Nanobody mutations against a peptidyl-prolyl isomerase, step by step

A tryptophan on a helix is the most distinctive residue of the site explored here, with aromatic residues on neighboring strands and flexible loops around them. The target is a peptidyl-prolyl cis-trans isomerase, an enzyme that speeds the flipping of peptide bonds next to proline. The binder is a nanobody, a single antibody domain that reaches its target mainly through three loops: CDR1, CDR2 and CDR3.

Every structure and every outcome below is computed; nothing has been measured in a laboratory.

Target sequence: MATATFTKVVIKQGTGEPVQTGRSITVHALGQQLVDGKKVKFWSTKDPGQKAFTYQAGMGKVIRGWDDGCMTMRVGETAELTIPGKYGYPDGLSAWSIARNATLVFEIEILSQK
Starting nanobody: QVQLVESGGGLVQTGDSLRLSCAASGRTDSIEAMGWFRQAPGKERELVAAILLSVGRTYYADFAKGRFTISRDNAKNMLYLRMSSLKPEDTAVYYCAADENSLFFEYARSIDYWGQGTQVTVSS

Predicted structure:
Amino acid sequence: MATATFTKVVIKQGTGEPVQTGRSITVHALGQQLVDGKKVKFWSTKDPGQKAFTYQAGMGKVIRGWDDGCMTMRVGETAELTIPGKYGYPDGLSAWSIARNATLVFEIEILSQK
Amino acid sequence: QVQLVESGGGLVQTGDSLRLSCAASGRTDSIEAMGWFRQAPGKERELVAAILLSVGRTYYADFAKGRFTISRDNAKNMLYLRMSSLKPEDTAVYYCAADENSLFFEYARSIDYWGQGTQVTVSS
């Protein structure tokens, strides 16, 4: 049985369009990894020098758990996506101190879709 | 669009040093990360080194640590890779890469812009 690529908790319901494959979406995101069961931040689009992130949804442009999770969301929605390491960075990501096979927790707000 | 043009590749001997250059042009104001990837024959393209422009952070693949240095000249829109203590296993086509997102830079599928590549060949 395949493990789910993400689990989701809705923080704020969206009233806009569902995210659609091939469309560009712009998001704010907070990235955390679980270390001994505790969320440890590694990155956010709101950090100094960062900005809202735009990408083509459902096209493999981001890690699989993020891409699959955002495809269930609507413009205006904020949700927490928990992503198993297999569908995140199974080998880790040293630039952001993400440990090998870490479970990732992303809080994502869908700002717009064009 | 952003255009990336690599130069500085060539044939060198084991132990030699080499500096690769990448000239960036076009609409570069949206680029948040730049770096170098390499691809040896029959292998997947792999990250060598990256610089996260907005935060000024650099990082390196394990094989590059201690031997390679990435740097940037912001005024000239140039990215450099200084490679020292070269080994035959460093033989590859080296690609300059740029992306509008810094988090996914190590994930090659996410890369927005690629150069044409420059061959580096290290003889025994």

Residues are numbered sequentially along each chain. The helix tryptophan is the target's W66. Around it are the strand residues F42, W43, F53 and F106, and loops that include P48 to K51, M59 to I63, Y89 and L93 to W96. The starting nanobody has no binding pose that the prediction trusts, so its contacts are unknown. Each step mutates the running best, which changes only when a variant surpasses it.

Step 1. Problem: Three mutations fall in CDR3: N to Q at position 101, S to E at position 102 and R to E at position 109. Does a longer amide plus two new acids help this loop? Solution: The trio underperforms the running best in silico, so the start is kept. Neither version has a trustworthy pose, so no contact can explain the drop. The large shift toward negative charge may be unhelpful, but the three mutations cannot be separated.

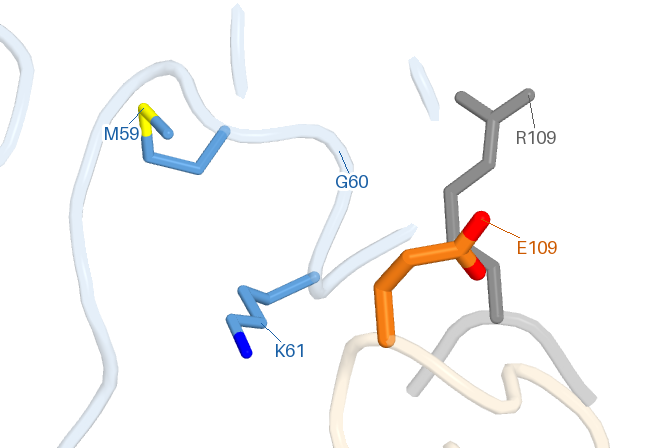
Close-up of R109E, with the old side chain in gray, the new one in orange and the target's M59, G60 and K61 in blue. The close-ups each come from a single predicted structure, whose polar contacts are dashed; some don't hold up in repeat predictions, and the text doesn't count them.

Step 2. Problem: In CDR2, S to I at position 54 and V to L at position 55 make the loop tip greasier. Is added hydrophobic surface enough by itself? Solution: Predicted affinity is essentially unchanged, and the running best stays. The pose remains uncertain before and after. Both side chains are now hydrophobic, but the model gives no sign of where they would rest.

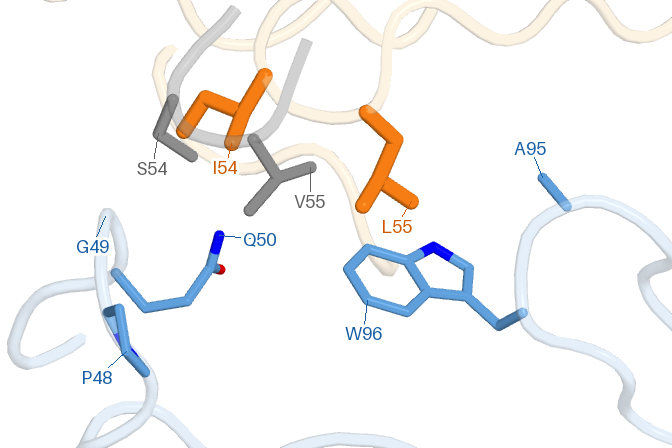
Close-up of S54I and V55L, with the target's P48, G49, Q50, A95 and W96.

Step 3. Problem: R to K at position 57 in CDR2 preserves a positive charge, while R to E at position 109 in CDR3 reverses one. Does the pair matter? Solution: The predicted effect is neutral, and the start remains the running best. Again there is no reliable pose to read. The two effects could be small or could cancel; the prediction doesn't say which.

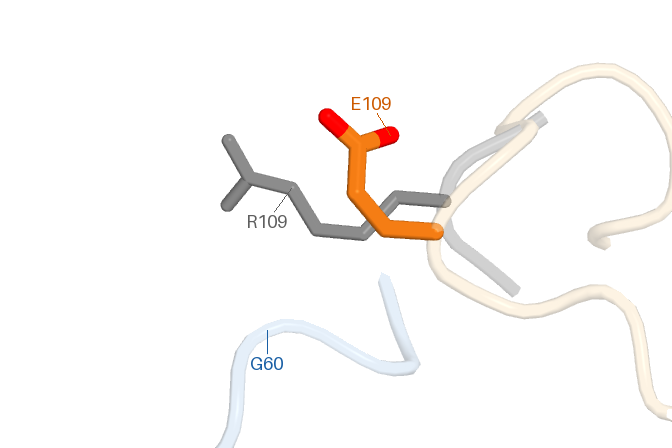
Close-up of R109E, with the target's G60.

Step 4. Problem: S to D at position 54 in CDR2 joins two CDR3 mutations, E to D at position 100 and L to E at position 103. Can the loops take more acid and a shorter acidic arm? Solution: The set is predicted to destabilize the complex, and it is not carried forward. No dependable contacts exist on either side of the change. Swapping a greasy leucine for a charged glutamate is a plausible cost near an aromatic-rich site, though the blame cannot be assigned to one mutation.

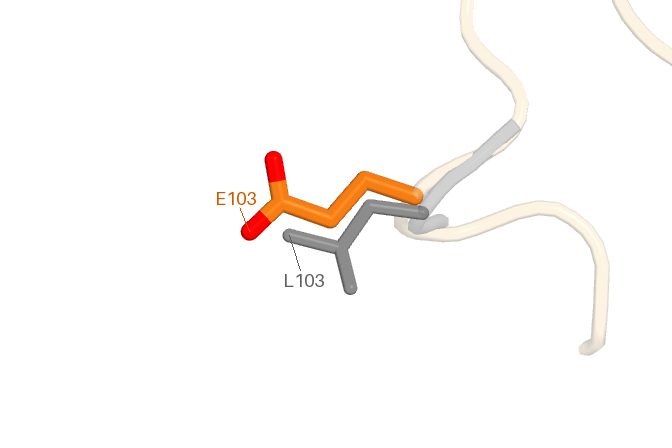
Close-up of L103E, with the old binder laid onto the new pose and no target residue close enough to be drawn.

Step 5. Problem: S to I at position 54 and V to L at position 55 return, now with E to Q at position 32 in CDR1. Does removing a charge from CDR1 change the picture? Solution: Predicted affinity increases, and this triple mutant becomes the running best. A readable pose appears: Q32 rests against the target's Q50, I54 against G49 and L55 against W96. Since the CDR2 pair alone made no difference in step 2, the neutral Q32 probably matters, at least alongside that pair.

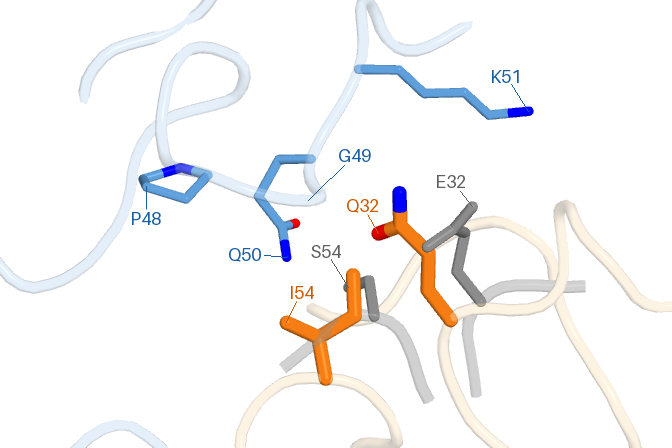
Close-up of S54I and E32Q, with the target's P48, G49, Q50 and K51.

Step 6. Problem: F to Y at position 104, in the middle of CDR3, adds a single hydroxyl to an aromatic ring. Is that a harmless change? Solution: It underperforms badly in silico, and the running best keeps F104. That phenylalanine nestles among the target's F53, V62, I63 and W66; with tyrosine, the confident pose disappears. The likely reason is that a polar hydroxyl is poorly suited to such hydrophobic surroundings.

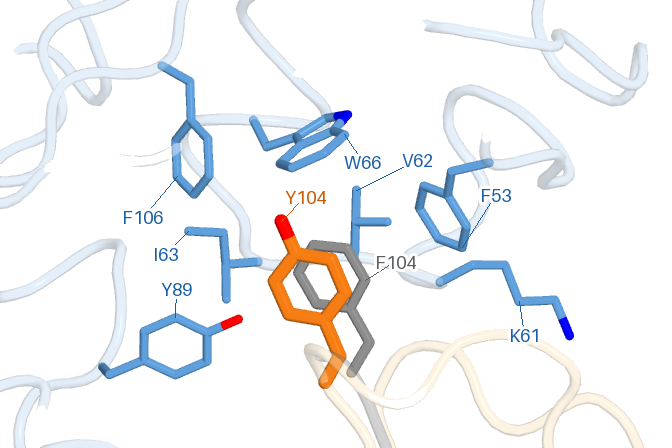
Close-up of F104Y, with the target's F53, K61, V62, I63, W66, Y89 and F106.

Step 7. Problem: L to F at position 55 enlarges a CDR2 side chain, while S to G at position 102 and E to D at position 106 trim two in CDR3. Can the interface absorb all three? Solution: The complex is predicted to be strongly destabilized, and the variant is dropped. In the running best, L55 touches W96, S102 hydrogen-bonds to Q50 and lies against W96, and E106 leans on Y89. None of these survives in a trusted pose. Glycine has no side chain to replace serine's polar contact, which may contribute, but the mutations are not isolated.

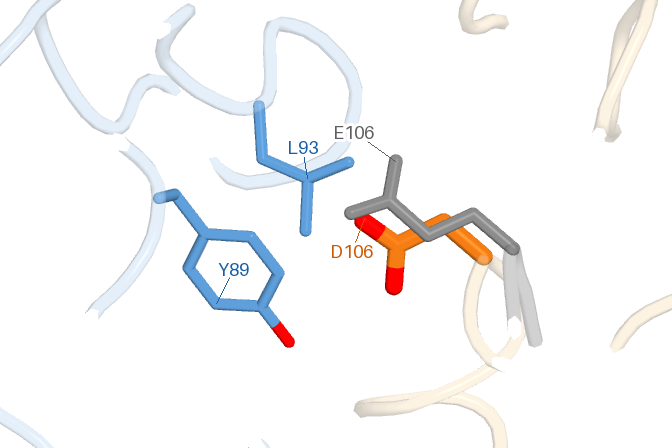
Close-up of E106D, with the target's Y89 and L93.

Step 8. Problem: Two aromatic residues of CDR3 change together, F to P at position 104 and Y to Q at position 107. What happens without their rings? Solution: Predicted affinity falls sharply, so neither mutation is kept. F104 had covered F53, V62, I63 and W66, and Y107 had covered I63 and Y89; the variant has no reliable pose. Losing two aromatic surfaces at once is a reasonable explanation, with the share of each unknown.

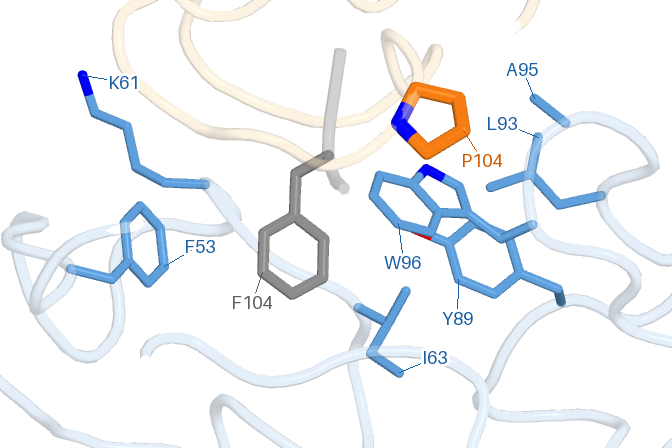
Close-up of F104P, with the variant laid onto the earlier design's pose and the target's F53, K61, I63, Y89, L93, A95 and W96.

Step 9. Problem: N to Q at position 101 lengthens a CDR3 side chain, and E to D at position 106 shortens another. Do these conservative swaps pass? Solution: The predicted effect is strongly negative, and the running best stands. N101 had been touching F53 and E106 had been touching Y89, but the new pose is not credible. A shorter acid may reach Y89 less well, yet the pairing hides which mutation does the harm.

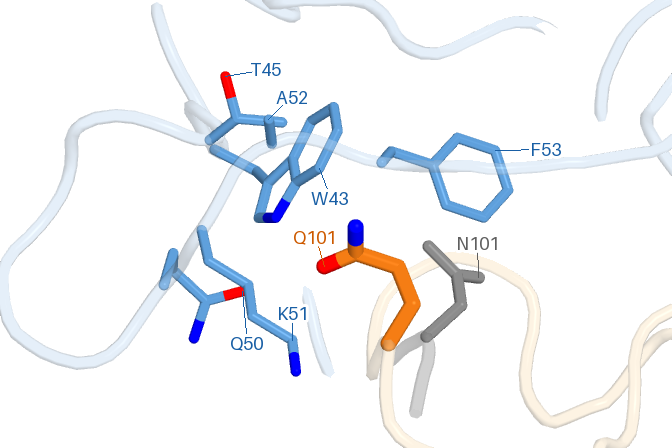
Close-up of N101Q, with the target's W43, T45, Q50, K51, A52 and F53.

Step 10. Problem: E to M at position 106 is tested alone, replacing a charged side chain in CDR3 with a flexible greasy one. Does the contact with the target prefer that? Solution: The variant underperforms the running best and is set aside. E106 lies against Y89, and no trusted contact remains once methionine takes its place. Hydrophobicity alone, it seems, is not what this position lacks.

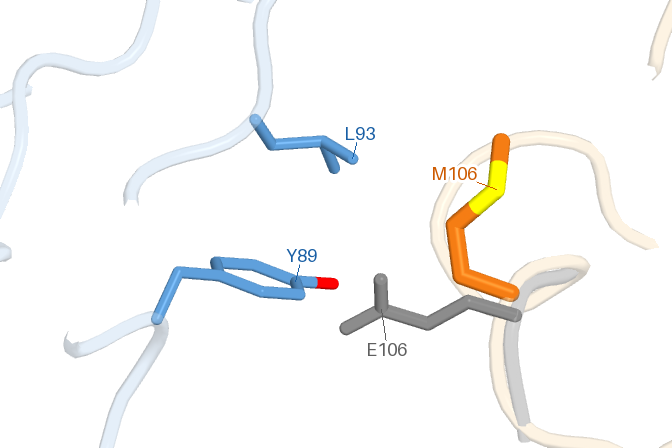
Close-up of E106M, with the target's Y89 and L93.

Step 11. Problem: L to Y at position 52 puts an aromatic ring in CDR2, and S to E at position 102 puts an acid in CDR3. Can both fit? Solution: Predicted affinity increases, and the pair enters the running best. Y52 covers A95 and W96 just as L52 did, while E102 keeps the hydrogen bond to Q50 and the contact with W96 but gives up a backbone hydrogen bond to W96. Elsewhere, S30 gains a backbone hydrogen bond to K51 and L55 now also meets A95. Tyrosine's ring may suit the neighboring tryptophan, though neither mutation can claim the gain alone.

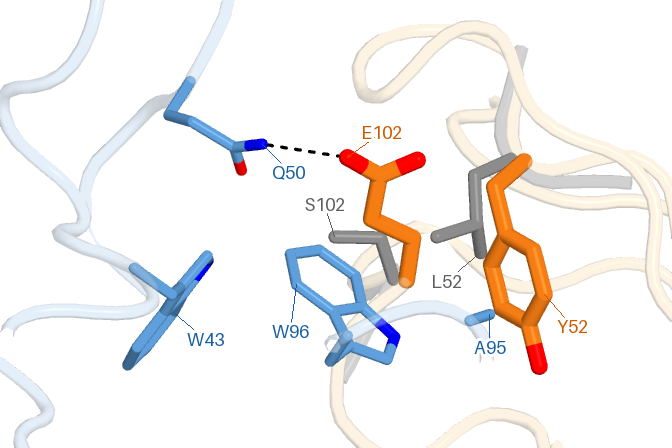
Close-up of S102E and L52Y, with the target's W43, Q50, A95 and W96.

Step 12. Problem: Y to L at position 107 in CDR3 trades an aromatic ring and its hydroxyl for a compact greasy side chain. Better or worse? Solution: This single mutation outperforms the running best in silico and replaces it. Y107 had sat on K61 and V62; L107 sits on V62 and I63, and the backbone of R109 gains a hydrogen bond to K61. A purely hydrophobic side chain probably matches the valine and isoleucine better.

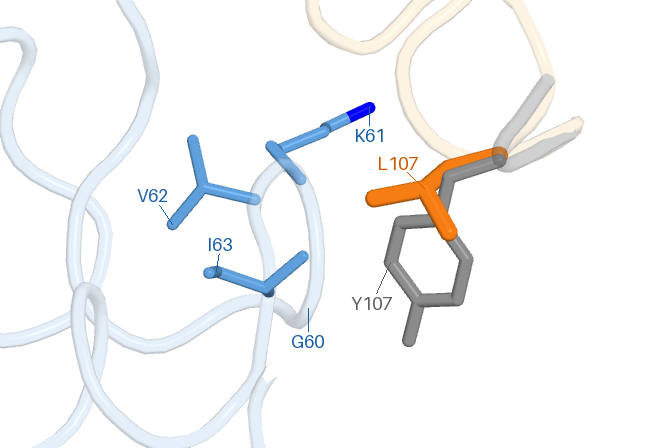
Close-up of Y107L, with the target's G60, K61, V62 and I63.

Step 13. Problem: S to T at position 30 adds a methyl group in CDR1, and E to N at position 106 removes a charge in CDR3. Does the complex gain? Solution: The pair is predicted to stabilize the complex and becomes the running best. T30 retains its backbone hydrogen bond to K51. N106 still touches L93 but no longer Y89, so the listed contacts don't account for the gain. Losing a charge beside hydrophobic L93 may help, but the two mutations are not separated.

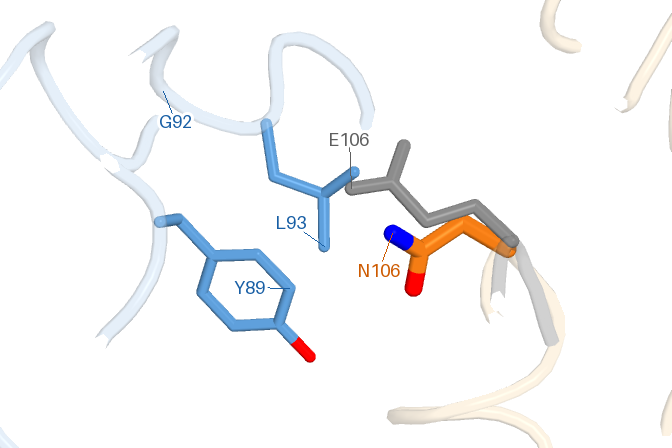
Close-up of E106N, with the target's Y89, G92 and L93.

Step 14. Problem: F to I at position 104 keeps the CDR3 side chain hydrophobic but removes its ring. Is greasiness sufficient? Solution: Predicted affinity drops heavily, and F104 stays. The phenylalanine touches F53, V62, I63, W66 and Y89, whereas isoleucine holds on to F53 only. The smaller, non-aromatic side chain probably cannot cover the same surface.

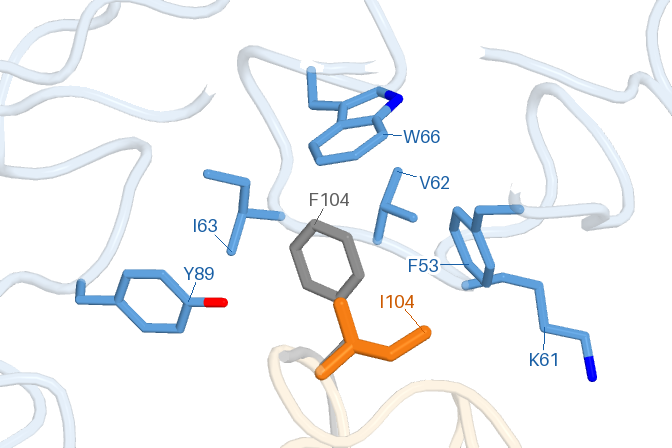
Close-up of F104I, with the target's F53, K61, V62, I63, W66 and Y89.

Step 15. Problem: L to I at position 103 reshapes one CDR3 side chain, and L to F at position 107 enlarges another. Do the greasy contacts tolerate it? Solution: The double mutant underperforms, and the running best is unchanged. I103 keeps F42, W43 and W96 and its backbone hydrogen bond to Y89, but loses F106. F107 gains Y89 and loses V62. Both changes preserve hydrophobicity, so side-chain shape is the likelier issue, without a way to divide the effect.

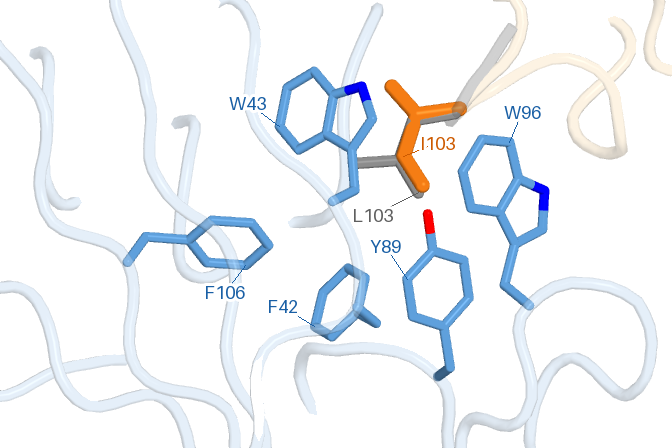
Close-up of L103I, with the target's F42, W43, Y89, W96 and F106.

Step 16. Problem: F to Y at position 104 is tried again in CDR3, this time with R to N at position 109. Does the hydroxyl fare differently in the evolved interface? Solution: The predicted effect is negative, and the pair is not adopted. Y104 touches the same target residues as F104, and N109 keeps its hydrogen bond to the backbone of M59 and adds one to G60. The backbone hydrogen bond from L103 to Y89 is lost, as is L55's contact with A95. The added hydroxyl may again be unwelcome, but the contacts alone don't settle it.

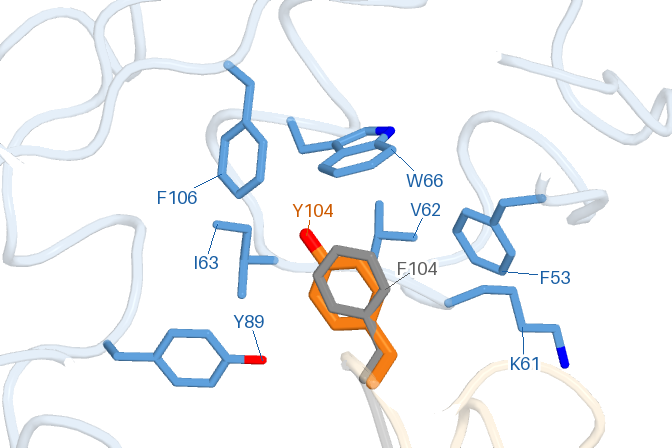
Close-up of F104Y, with the target's F53, K61, V62, I63, W66, Y89 and F106.

Step 17. Problem: I to R at position 54 puts a charge in CDR2, and E to L at position 100 takes one out of CDR3. Is this exchange tolerated? Solution: The complex is predicted to be strongly destabilized, and the running best holds. I54 had rested firmly on G49 and Q50, where R54 makes only light contact. E100 had formed a salt bridge with K51, and L100 finds no lasting partner. Losing that charge pairing is a likely cost, alongside the weakened CDR2 contact.

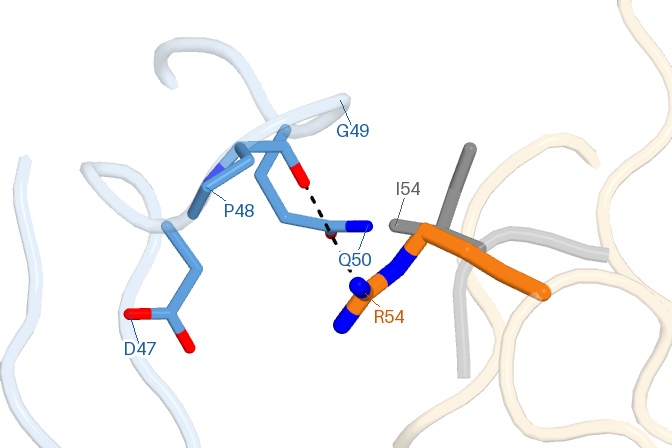
Close-up of I54R, with the target's D47, P48, G49 and Q50.

Step 18. Problem: R to K at position 57 in CDR2 keeps the charge, and N to Q at position 101 in CDR3 keeps the amide but lengthens it. Do such mild mutations register now? Solution: Predicted affinity increases, and both mutations join the running best. K57 keeps the hydrogen bond to the backbone of A95 and also lies against that residue. Q101 stays on F53 and reaches W43 as well. The longer amide's extra contact may help, though the pair shares the credit.

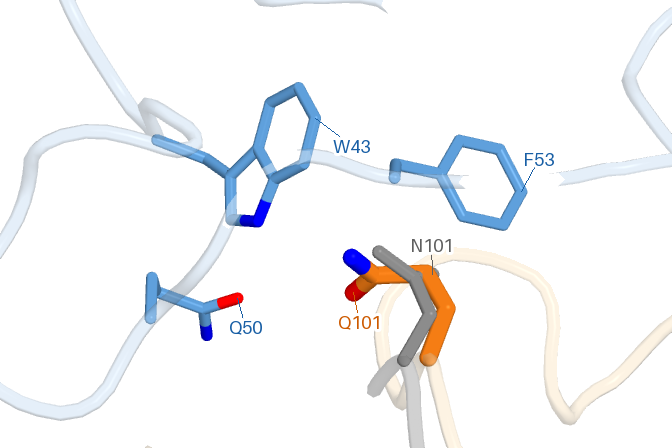
Close-up of N101Q, with the target's W43, Q50 and F53.

Step 19. Problem: F to Q at position 104 replaces the CDR3 ring with a polar amide. Can polarity serve here? Solution: The variant underperforms by a wide margin in silico, and F104 is retained. Q104 keeps F53 and V62 but loses I63, W66 and Y89, and L103 loses its backbone hydrogen bond to Y89. A polar, non-aromatic side chain is probably a poor match for this greasy, ring-rich setting.

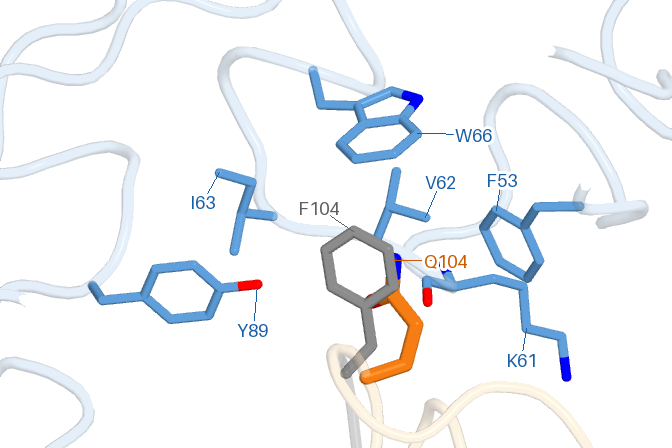
Close-up of F104Q, with the target's F53, K61, V62, I63, W66 and Y89.

The overall best is therefore the running best set in step 18, which ranks far above the start by prediction and has a confidently modelled interface.

Final nanobody: QVQLVESGGGLVQTGDSLRLSCAASGRTDTIQAMGWFRQAPGKERELVAAIYLILGKTYYADFAKGRFTISRDNAKNMLYLRMSSLKPEDTAVYYCAADEQELFFNLARSIDYWGQGTQVTVSS

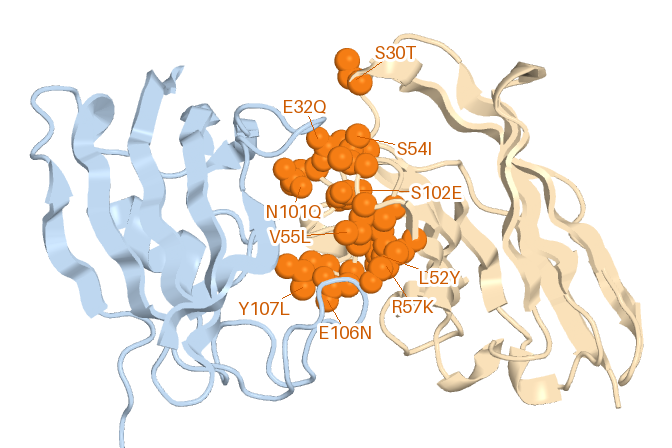
The whole final complex, with the target in pale blue, the binder in pale orange and the side chains that differ from the start shown as orange spheres.

What does this target want from a binder? The predictions favor a CDR3 centered on phenylalanine at position 104, set among F53, V62, I63, W66 and Y89. Tyrosine, isoleucine and glutamine all score worse there, as does proline in a paired change. So the position appears to need an aromatic ring without a polar group.

Beside it, leucine at position 103 serves F42, W43, W96 and F106, and leucine at position 107 serves V62 and I63. Leucine at 107 is supported by a single-mutation gain; the case for leucine at 103 rests on combined changes. Around this core, polar partners appear useful: an acid at position 100 facing K51, glutamate at position 102 facing Q50, and arginine at position 109 bonding to the backbone of M59. The evidence at each comes from grouped mutations, and glutamate at 102 also appears in a losing set, before any pose was trusted.

In CDR2, the predictions favor hydrophobic contacts from Y52, I54 and L55 along G49, Q50, A95 and W96, with lysine at position 57 near A95. In CDR1, a neutral glutamine at position 32, which hydrogen-bonds to Q50 in the final model, looks better than glutamate.

What to avoid is clearest at position 104: anything but phenylalanine, among the residues tried. More tentatively, avoid charge at position 54 and methionine or aspartate at position 106, where asparagine is part of a winning pair. Context matters too: glutamine at position 101 sits in two losing sets and one winning one, so a mutation that fails in one background may deserve another trial in a better one.